# A nanobody against a VapC toxin

The starting design is a 118-residue nanobody that sets all three CDR loops against its target, a type II toxin-antitoxin system VapC family toxin from the Terrabacteria group.

Target: MRACVAGSGFAELADELVAPPLMWSESRSTLHRLAVARKLSHALALAAHERLLSAPVAARSPRRLGTEAWQIADECGWGRTYDAEYLALARLLGCRLVTVDGRLRRGADRLGLVVTPAEL

Starting nanobody: QVQLQESGGGLVQAGGSLRLSCAASGTQSSIFLMGWYRQAPGKERELVAGIVNFFVEVYADSVKSRFTISRDNAKNTVYLQMNSLKPEDTAVYYCAAFVGRTTDPDYWGQGTQVTVSS

A model of the two together, with the target as the first chain:
Amino acid sequence: MRACVAGSGFAELADELVAPPLMWSESRSTLHRLAVARKLSHALALAAHERLLSAPVAARSPRRLGTEAWQIADECGWGRTYDAEYLALARLLGCRLVTVDGRLRRGADRLGLVVTPAEL
Amino acid sequence: QVQLQESGGGLVQAGGSLRLSCAASGTQSSIFLMGWYRQAPGKERELVAGIVNFFVEVYADSVKSRFTISRDNAKNTVYLQMNSLKPEDTAVYYCAAFVGRTTDPDYWGQGTQVTVSS
Repeated sequence: MRACVAGSGFAELADELVAPPLMWSESRSTLHRLAVARKLSHALALAAHERLLSAPVAARSPRRLGTEAWQIADECGWGRTYDAEYLALARLLGCRLVTVDGRLRRGADRLGLVVTPAEL
Repeated sequence: QVQLQESGGGLVQAGGSLRLSCAASGTQSSIFLMGWYRQAPGKERELVAGIVNFFVEVYADSVKSRFTISRDNAKNTVYLQMNSLKPEDTAVYYCAAFVGRTTDPDYWGQGTQVTVSS
């Protein structure tokens, strides 16, 4: 999962990073799963969760996010809308998508969205 | 599926440094955590350092401040800079990648030996 980023260049990326609210929900669920599966200690998973909550990324949920995500999932042939929410946010806000995720990268290419590698 | 290739292990004297590299290839899956585990003889495999998403670095207490994990996000490559090495750091170091919401299996590298002599 990767955040949508407003602006251009990495010096400009430090000004504002945004993501749909889903990013926090998915990351929380995955951290908990890794702790239960003993891939992380519970203490490390809790610490990572706290740092995720304090990350310099703002939640954004434009009114049309859900509608746009639905359209994008249809355009990409995806059975679920989760990844489409990241692309939808980037398209609605006119920002560059920051990701190393291959599925998101391919979706962004199909839609003509600008992608940069995830960097902080 | 994801393939992980480690490099950079070897023999080093106590107090020395090594840099491990792990490149992910084979797919552009949604990797949630990518990082390093180690297994010393007779011990269980343990997390050394990881990057959770692109925001959060985690470290085992035993290596905190001595080891630094970093990621070249353009190449899906993580690095582990190991400074002030101790004989207790001797282990096989494994790169691992865990994907997010999927039931895909965990991905592991073949391992690279790090030996710290006193």

Numbering is sequential along each chain, not by an antibody scheme, and residues are the nanobody's unless marked as the target's. Phe32 in CDR1 rests on the helix bearing target Ser27, Thr30, Leu31 and Leu34. CDR2 lies across target Ala48, Arg51 and Leu52. In CDR3, Arg101 pairs with target Glu26 and Asp83, and Asp106 with target Lys39.

All structures and binding changes here come from a computational model, not from measurement.

## The CDR1 and CDR2 surfaces

What does Ser29Asp do in CDR1? Predicted affinity rises, and this design becomes the current lead. Serine only grazes the target, whereas aspartate forms a salt bridge with target Arg106 and a hydrogen bond to the backbone of target Arg103. These gains apparently outweigh the like charge of nearby target Asp101.

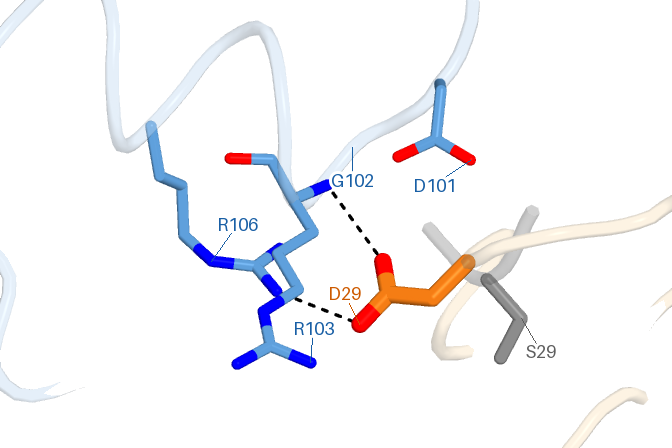
Ser29Asp, with the old side chain gray, the new one orange, and target Asp101, Arg103 and Arg106 blue. These views use one predicted model apiece and draw its polar contacts as dashes; only those that persist from model to model count as bonds in the text.

How does Asn53Gln fare in CDR2? Computed binding is about unchanged, so asparagine stays. Either amide hydrogen-bonds to target Ser27.

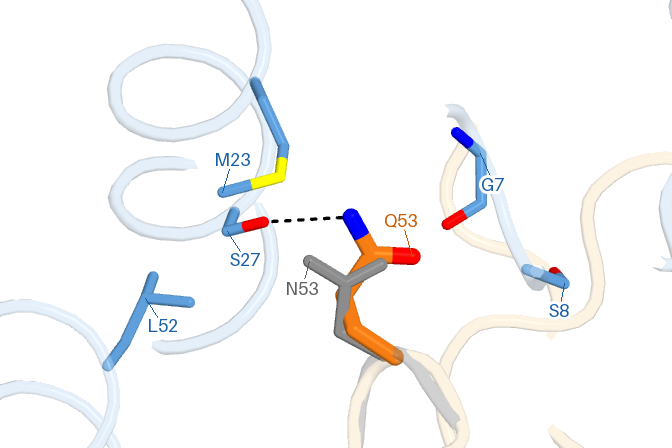
Asn53Gln beside target Met23, Ser27 and Leu52.

What follows from Val56Arg/Tyr59Phe/Phe98Glu, across CDR2 and CDR3? The modelled interface deteriorates sharply. In the current lead, Val56 sits against target Ala48, Arg51 and Leu52, and Phe98 against target Leu34 and Lys39. Charges may suit these packed sites poorly, but the variant cannot be placed reliably, so its contacts are unknown.

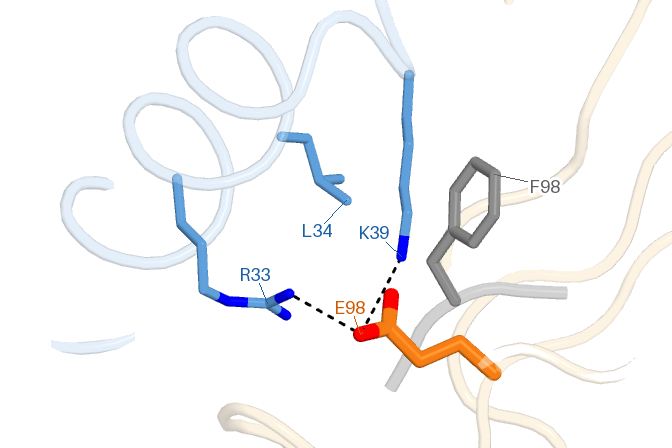
Phe98Glu with target Arg33, Leu34 and Lys39.

And Asn53Ser/Val56Glu/Glu57Trp, all in CDR2? Computed binding goes down. Glu56 gains a salt bridge to target Arg51 but gives up valine's contacts with target Ala48 and Leu52. Hydrogen bonds from position 53 to target Ser27 and from the backbone of 57 to target Arg51 also vanish.

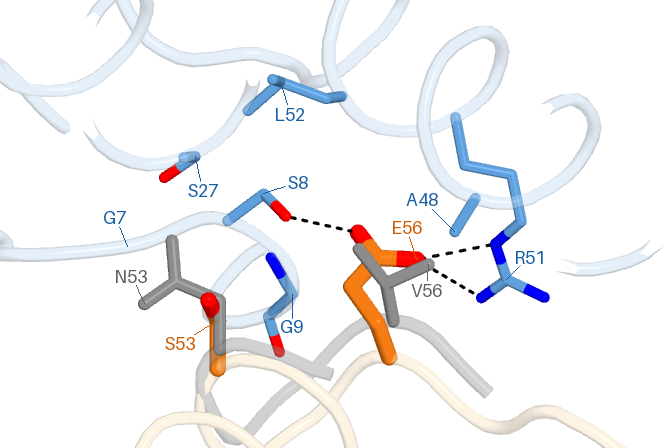
Asn53Ser/Val56Glu with target Ser27, Ala48, Arg51 and Leu52.

Does Phe54Gly matter in CDR2? Predicted affinity holds about level, and the current lead stands. The ring's contact with target Ser8 disappears, suggesting that it contributes little.

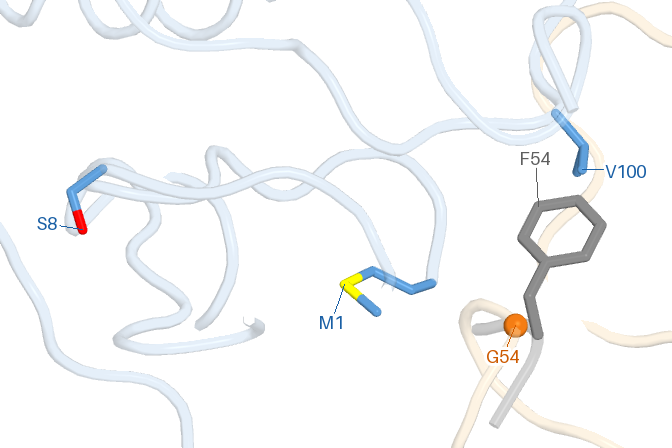
Phe54Gly near target Met1, Ser8 and Val100.

## CDR3 and its neighboring loops

What happens with Gly100Ile in CDR3? The modelled interaction gets stronger, and the substitution is kept. The backbone still hydrogen-bonds to target Thr30 and Arg33, while the new side chain lies against target Glu26. That added packing probably explains the gain.

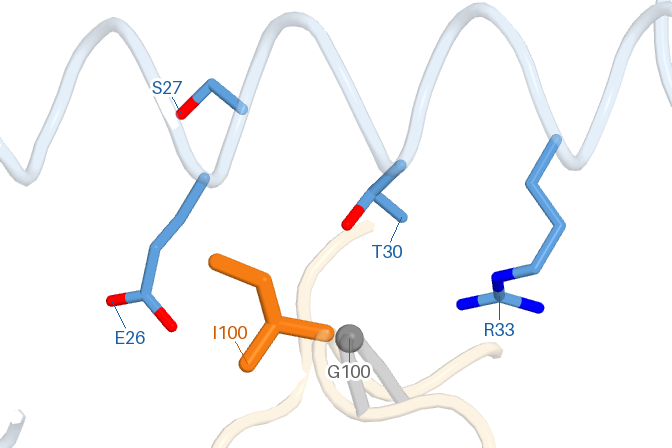
Gly100Ile with target Glu26, Thr30 and Arg33.

What about Thr103Val, further along CDR3? The substitution is computed to be roughly neutral and is not adopted. Neither side chain keeps a lasting contact with the target.

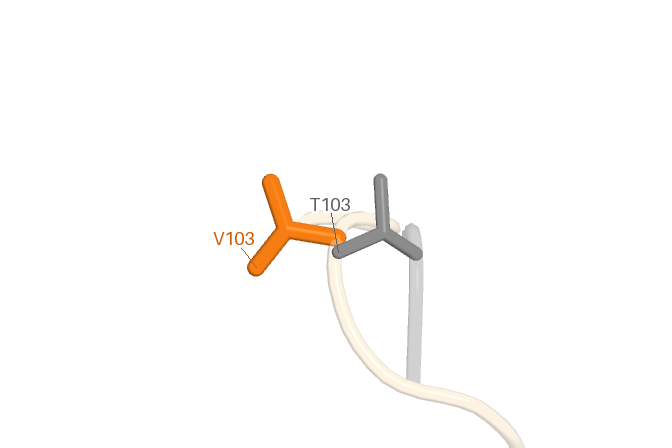
Thr103Val, with no target residue near enough to draw.

How does Phe32Leu/Phe55Met/Asp106Ile, spanning all three loops, turn out? Predicted affinity falls steeply. Leu32 no longer reaches target Leu31 and Leu34, and Ile106 touches target Lys39 without the salt bridge. Position 55 trades target Leu52 and Ala55 for target Phe10 and Met23. Any of these could contribute.

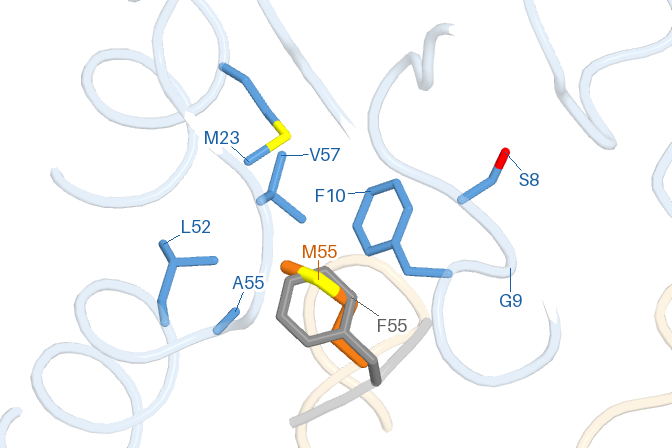
Phe55Met among target Phe10, Met23, Leu52 and Ala55.

What comes of Gln28Leu/Ser30Gly/Val58Ile, in CDR1 and CDR2? The modelled interface improves, and all three carry forward. Leu28 gains a backbone-to-backbone hydrogen bond with target Gly102. Gly30 keeps the backbone bond to target Asp101 while losing serine's side-chain bond, and Ile58 only brushes target Ala48, where valine packs. CDR1 may be better seated, though no substitution is isolated.

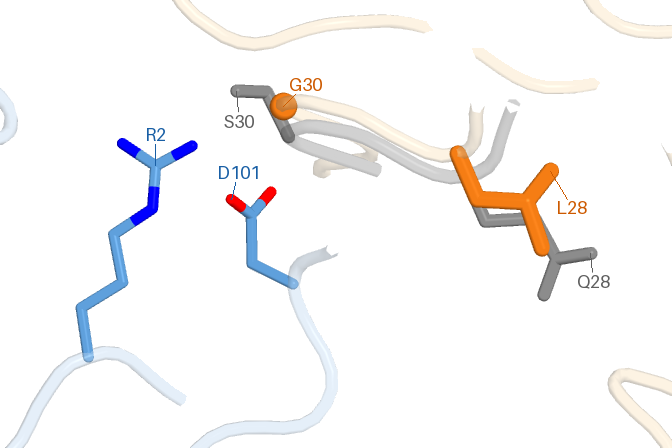
Gln28Leu/Ser30Gly with target Arg2 and Asp101.

How does Asn53Leu/Phe54Gly/Thr103Val perform in CDR2 and CDR3? Computed binding goes up, making this the current lead. Position 53 exchanges a backbone bond with target Met1 for packing against target Arg2, Gly54 largely releases target Met1, and Val103 now meets target Leu34. Phe54Gly and Thr103Val are each neutral in earlier trials, which points toward Leu53, although the surrounding sequence has since changed.

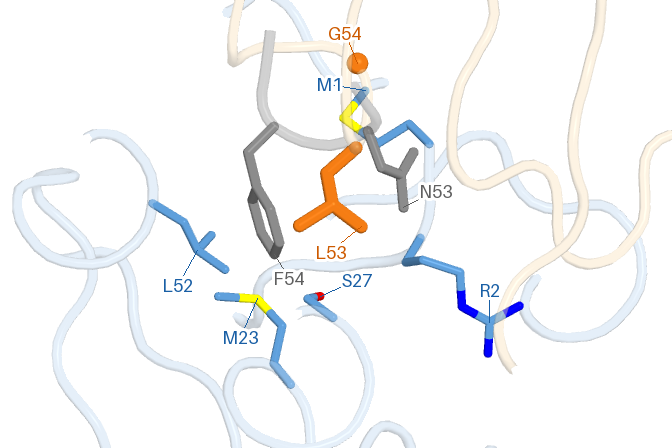
Asn53Leu/Phe54Gly near target Met1, Arg2 and Met23.

What does Leu53Phe/Glu57Asn/Ile100Ala do to the same loops? It is computed to be strongly unfavorable. Phe53 adds contact with target Met23, and Asn57 retains the backbone bond to target Arg51. Ala100 loses isoleucine's contact with target Arg2, and Arg101 its backbone bond to target Thr30, so a looser CDR3 is one possible cause.

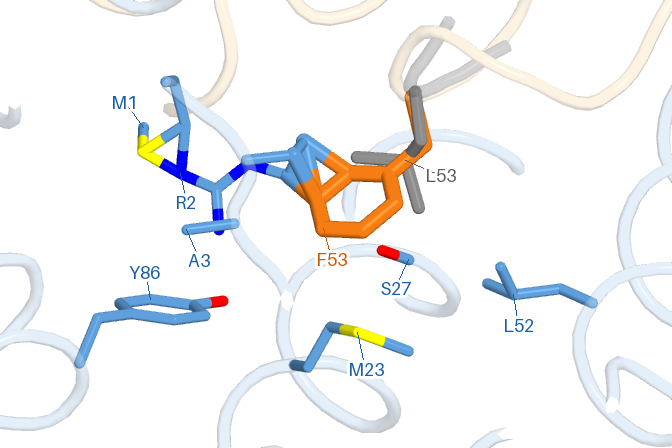
Leu53Phe with target Arg2, Met23 and Ser27.

## The CDR1 contact patch

How does Asp29Asn compare? The modelled interaction gets weaker. The amide keeps the hydrogen bond to the backbone of target Arg103 but loses nearby packing and the salt bridge to target Arg106. Since the two side chains are similar in shape, the negative charge seems to be what counts.

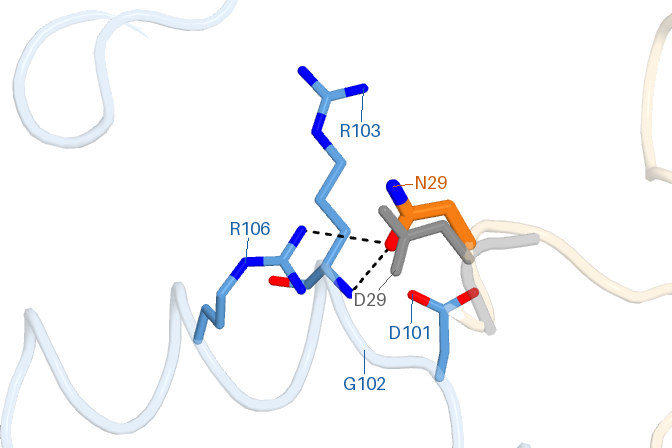
Asp29Asn beside target Asp101, Arg103 and Arg106.

What is the effect of Ile31Phe? Predicted affinity falls. Both side chains merely skim the target, so the contacts do not explain the loss.

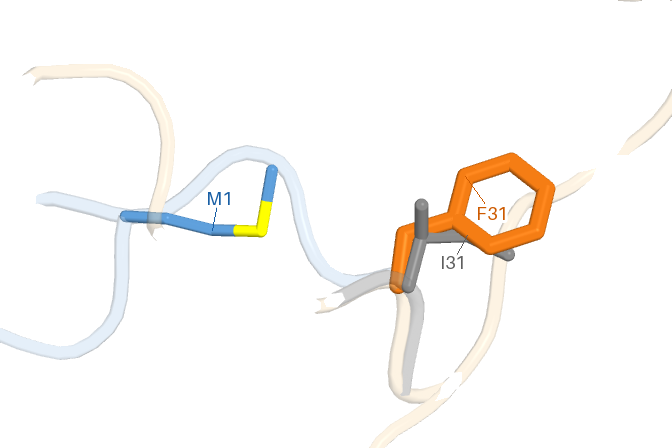
Ile31Phe near target Met1.

And Asp29Trp/Arg101Met/Val103Trp, in CDR1 and CDR3? Computed binding goes down sharply. The salt bridges to target Arg106, Glu26 and Asp83 disappear, as does position 103's contact with target Leu34. Trp29 finds target Asp83, Asp101 and Leu104, but the nanobody shifts and the backbone bonds from Leu28 and Gly30 break. Lost charge and added bulk may both matter.

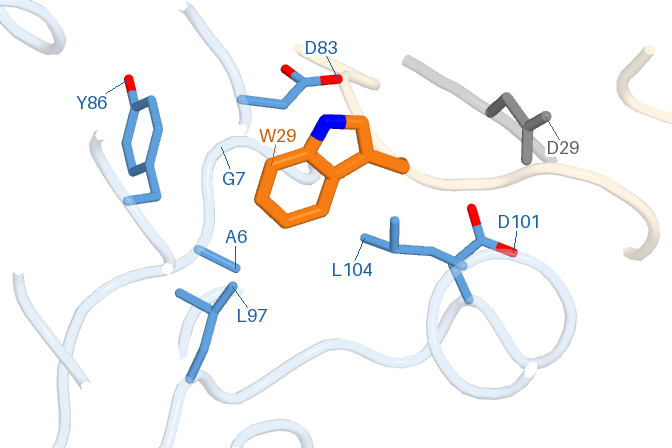
Asp29Trp among target Asp83, Asp101 and Leu104.

What results from Gly30Ser/Phe32Tyr/Leu53Tyr, in CDR1 and CDR2? The modelled interface deteriorates greatly. Yet Ser30 keeps its backbone bond, Tyr32 preserves the ring's packing and hydrogen-bonds to target Ser27, and Tyr53 adds contacts with target Met23, Ser27 and Leu52. The contacts leave this unexplained, though crowding or the cost of burying hydroxyls is conceivable.

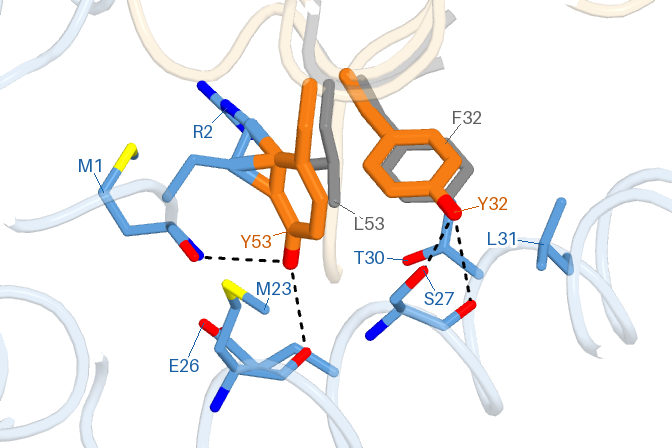
Phe32Tyr/Leu53Tyr with target Met23, Ser27 and Leu31.

## The flanks of CDR2

Does Tyr59Leu make a difference? Predicted affinity stays much the same, and tyrosine is retained. Either residue makes only glancing contact with target Leu44.

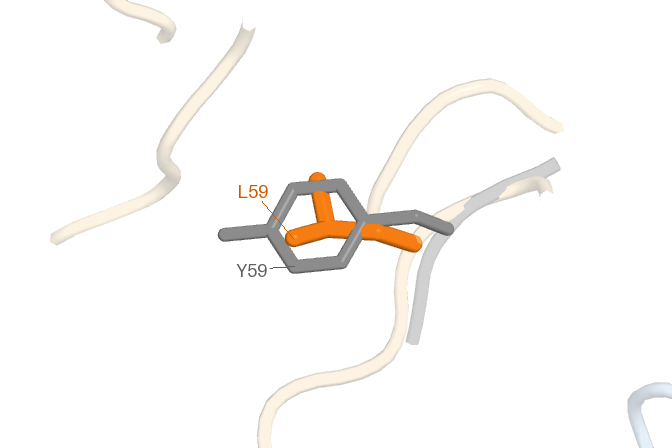
Tyr59Leu, with no target residue close enough to show.

What does Val52Thr do? The modelled interaction gets much weaker. Valine lightly touches target Ala48, while threonine has no stable partner. Elsewhere, Leu33, Leu53 and Arg101 lose contacts with target Leu40, Arg2 and Thr30, respectively. Swapping a methyl for a hydroxyl may disturb the packing that positions the loops.

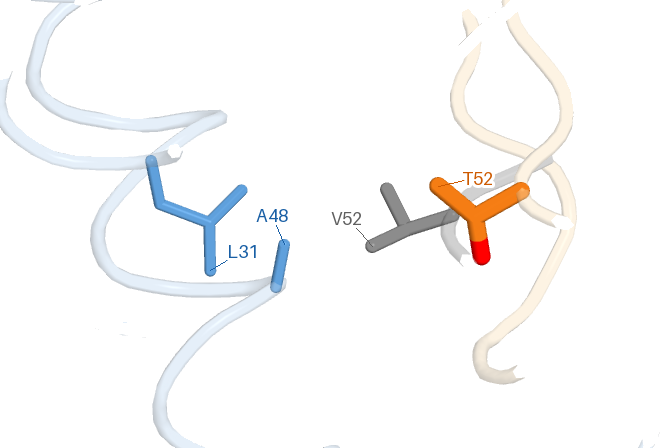
Val52Thr with target Leu31 and Ala48.

## The whole interface

The best design carries Gln28Leu/Ser29Asp/Ser30Gly/Asn53Leu/Phe54Gly/Val58Ile/Gly100Ile/Thr103Val. Its interface is confidently predicted, and its computed binding is far stronger than the starting design's.

Final nanobody: QVQLQESGGGLVQAGGSLRLSCAASGTLDGIFLMGWYRQAPGKERELVAGIVLGFVEIYADSVKSRFTISRDNAKNTVYLQMNSLKPEDTAVYYCAAFVIRTVDPDYWGQGTQVTVSS

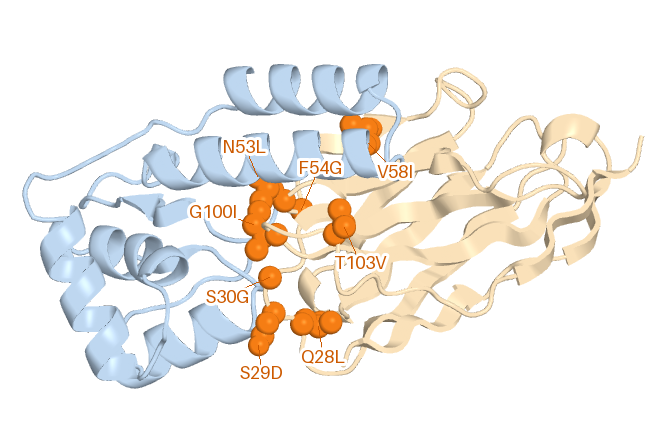
The final complex, with the target pale blue, the nanobody pale orange and side chains that differ from the start as orange spheres.

The predictions favor complementary charges around a nonpolar center. Single substitutions give the clearest support to a negative Asp29 facing target Arg106, a hydrophobic Ile100 against target Glu26, and a nonpolar Val52.

Combined substitutions suggest, less directly, keeping Arg101 for target Glu26 and Asp83, Asp106 for target Lys39, and hydrophobic packing from Phe32, Val56 and Phe98. They also favor leucine at 53 and a CDR1 backbone that bonds to target Asp101 and Gly102. Positions 54 and 59 appear tolerant.

The predictions argue against removing the salt bridges, making position 52 polar or putting phenylalanine at 31, and more tentatively against charges at 56 and 98 or aromatic rings at 53.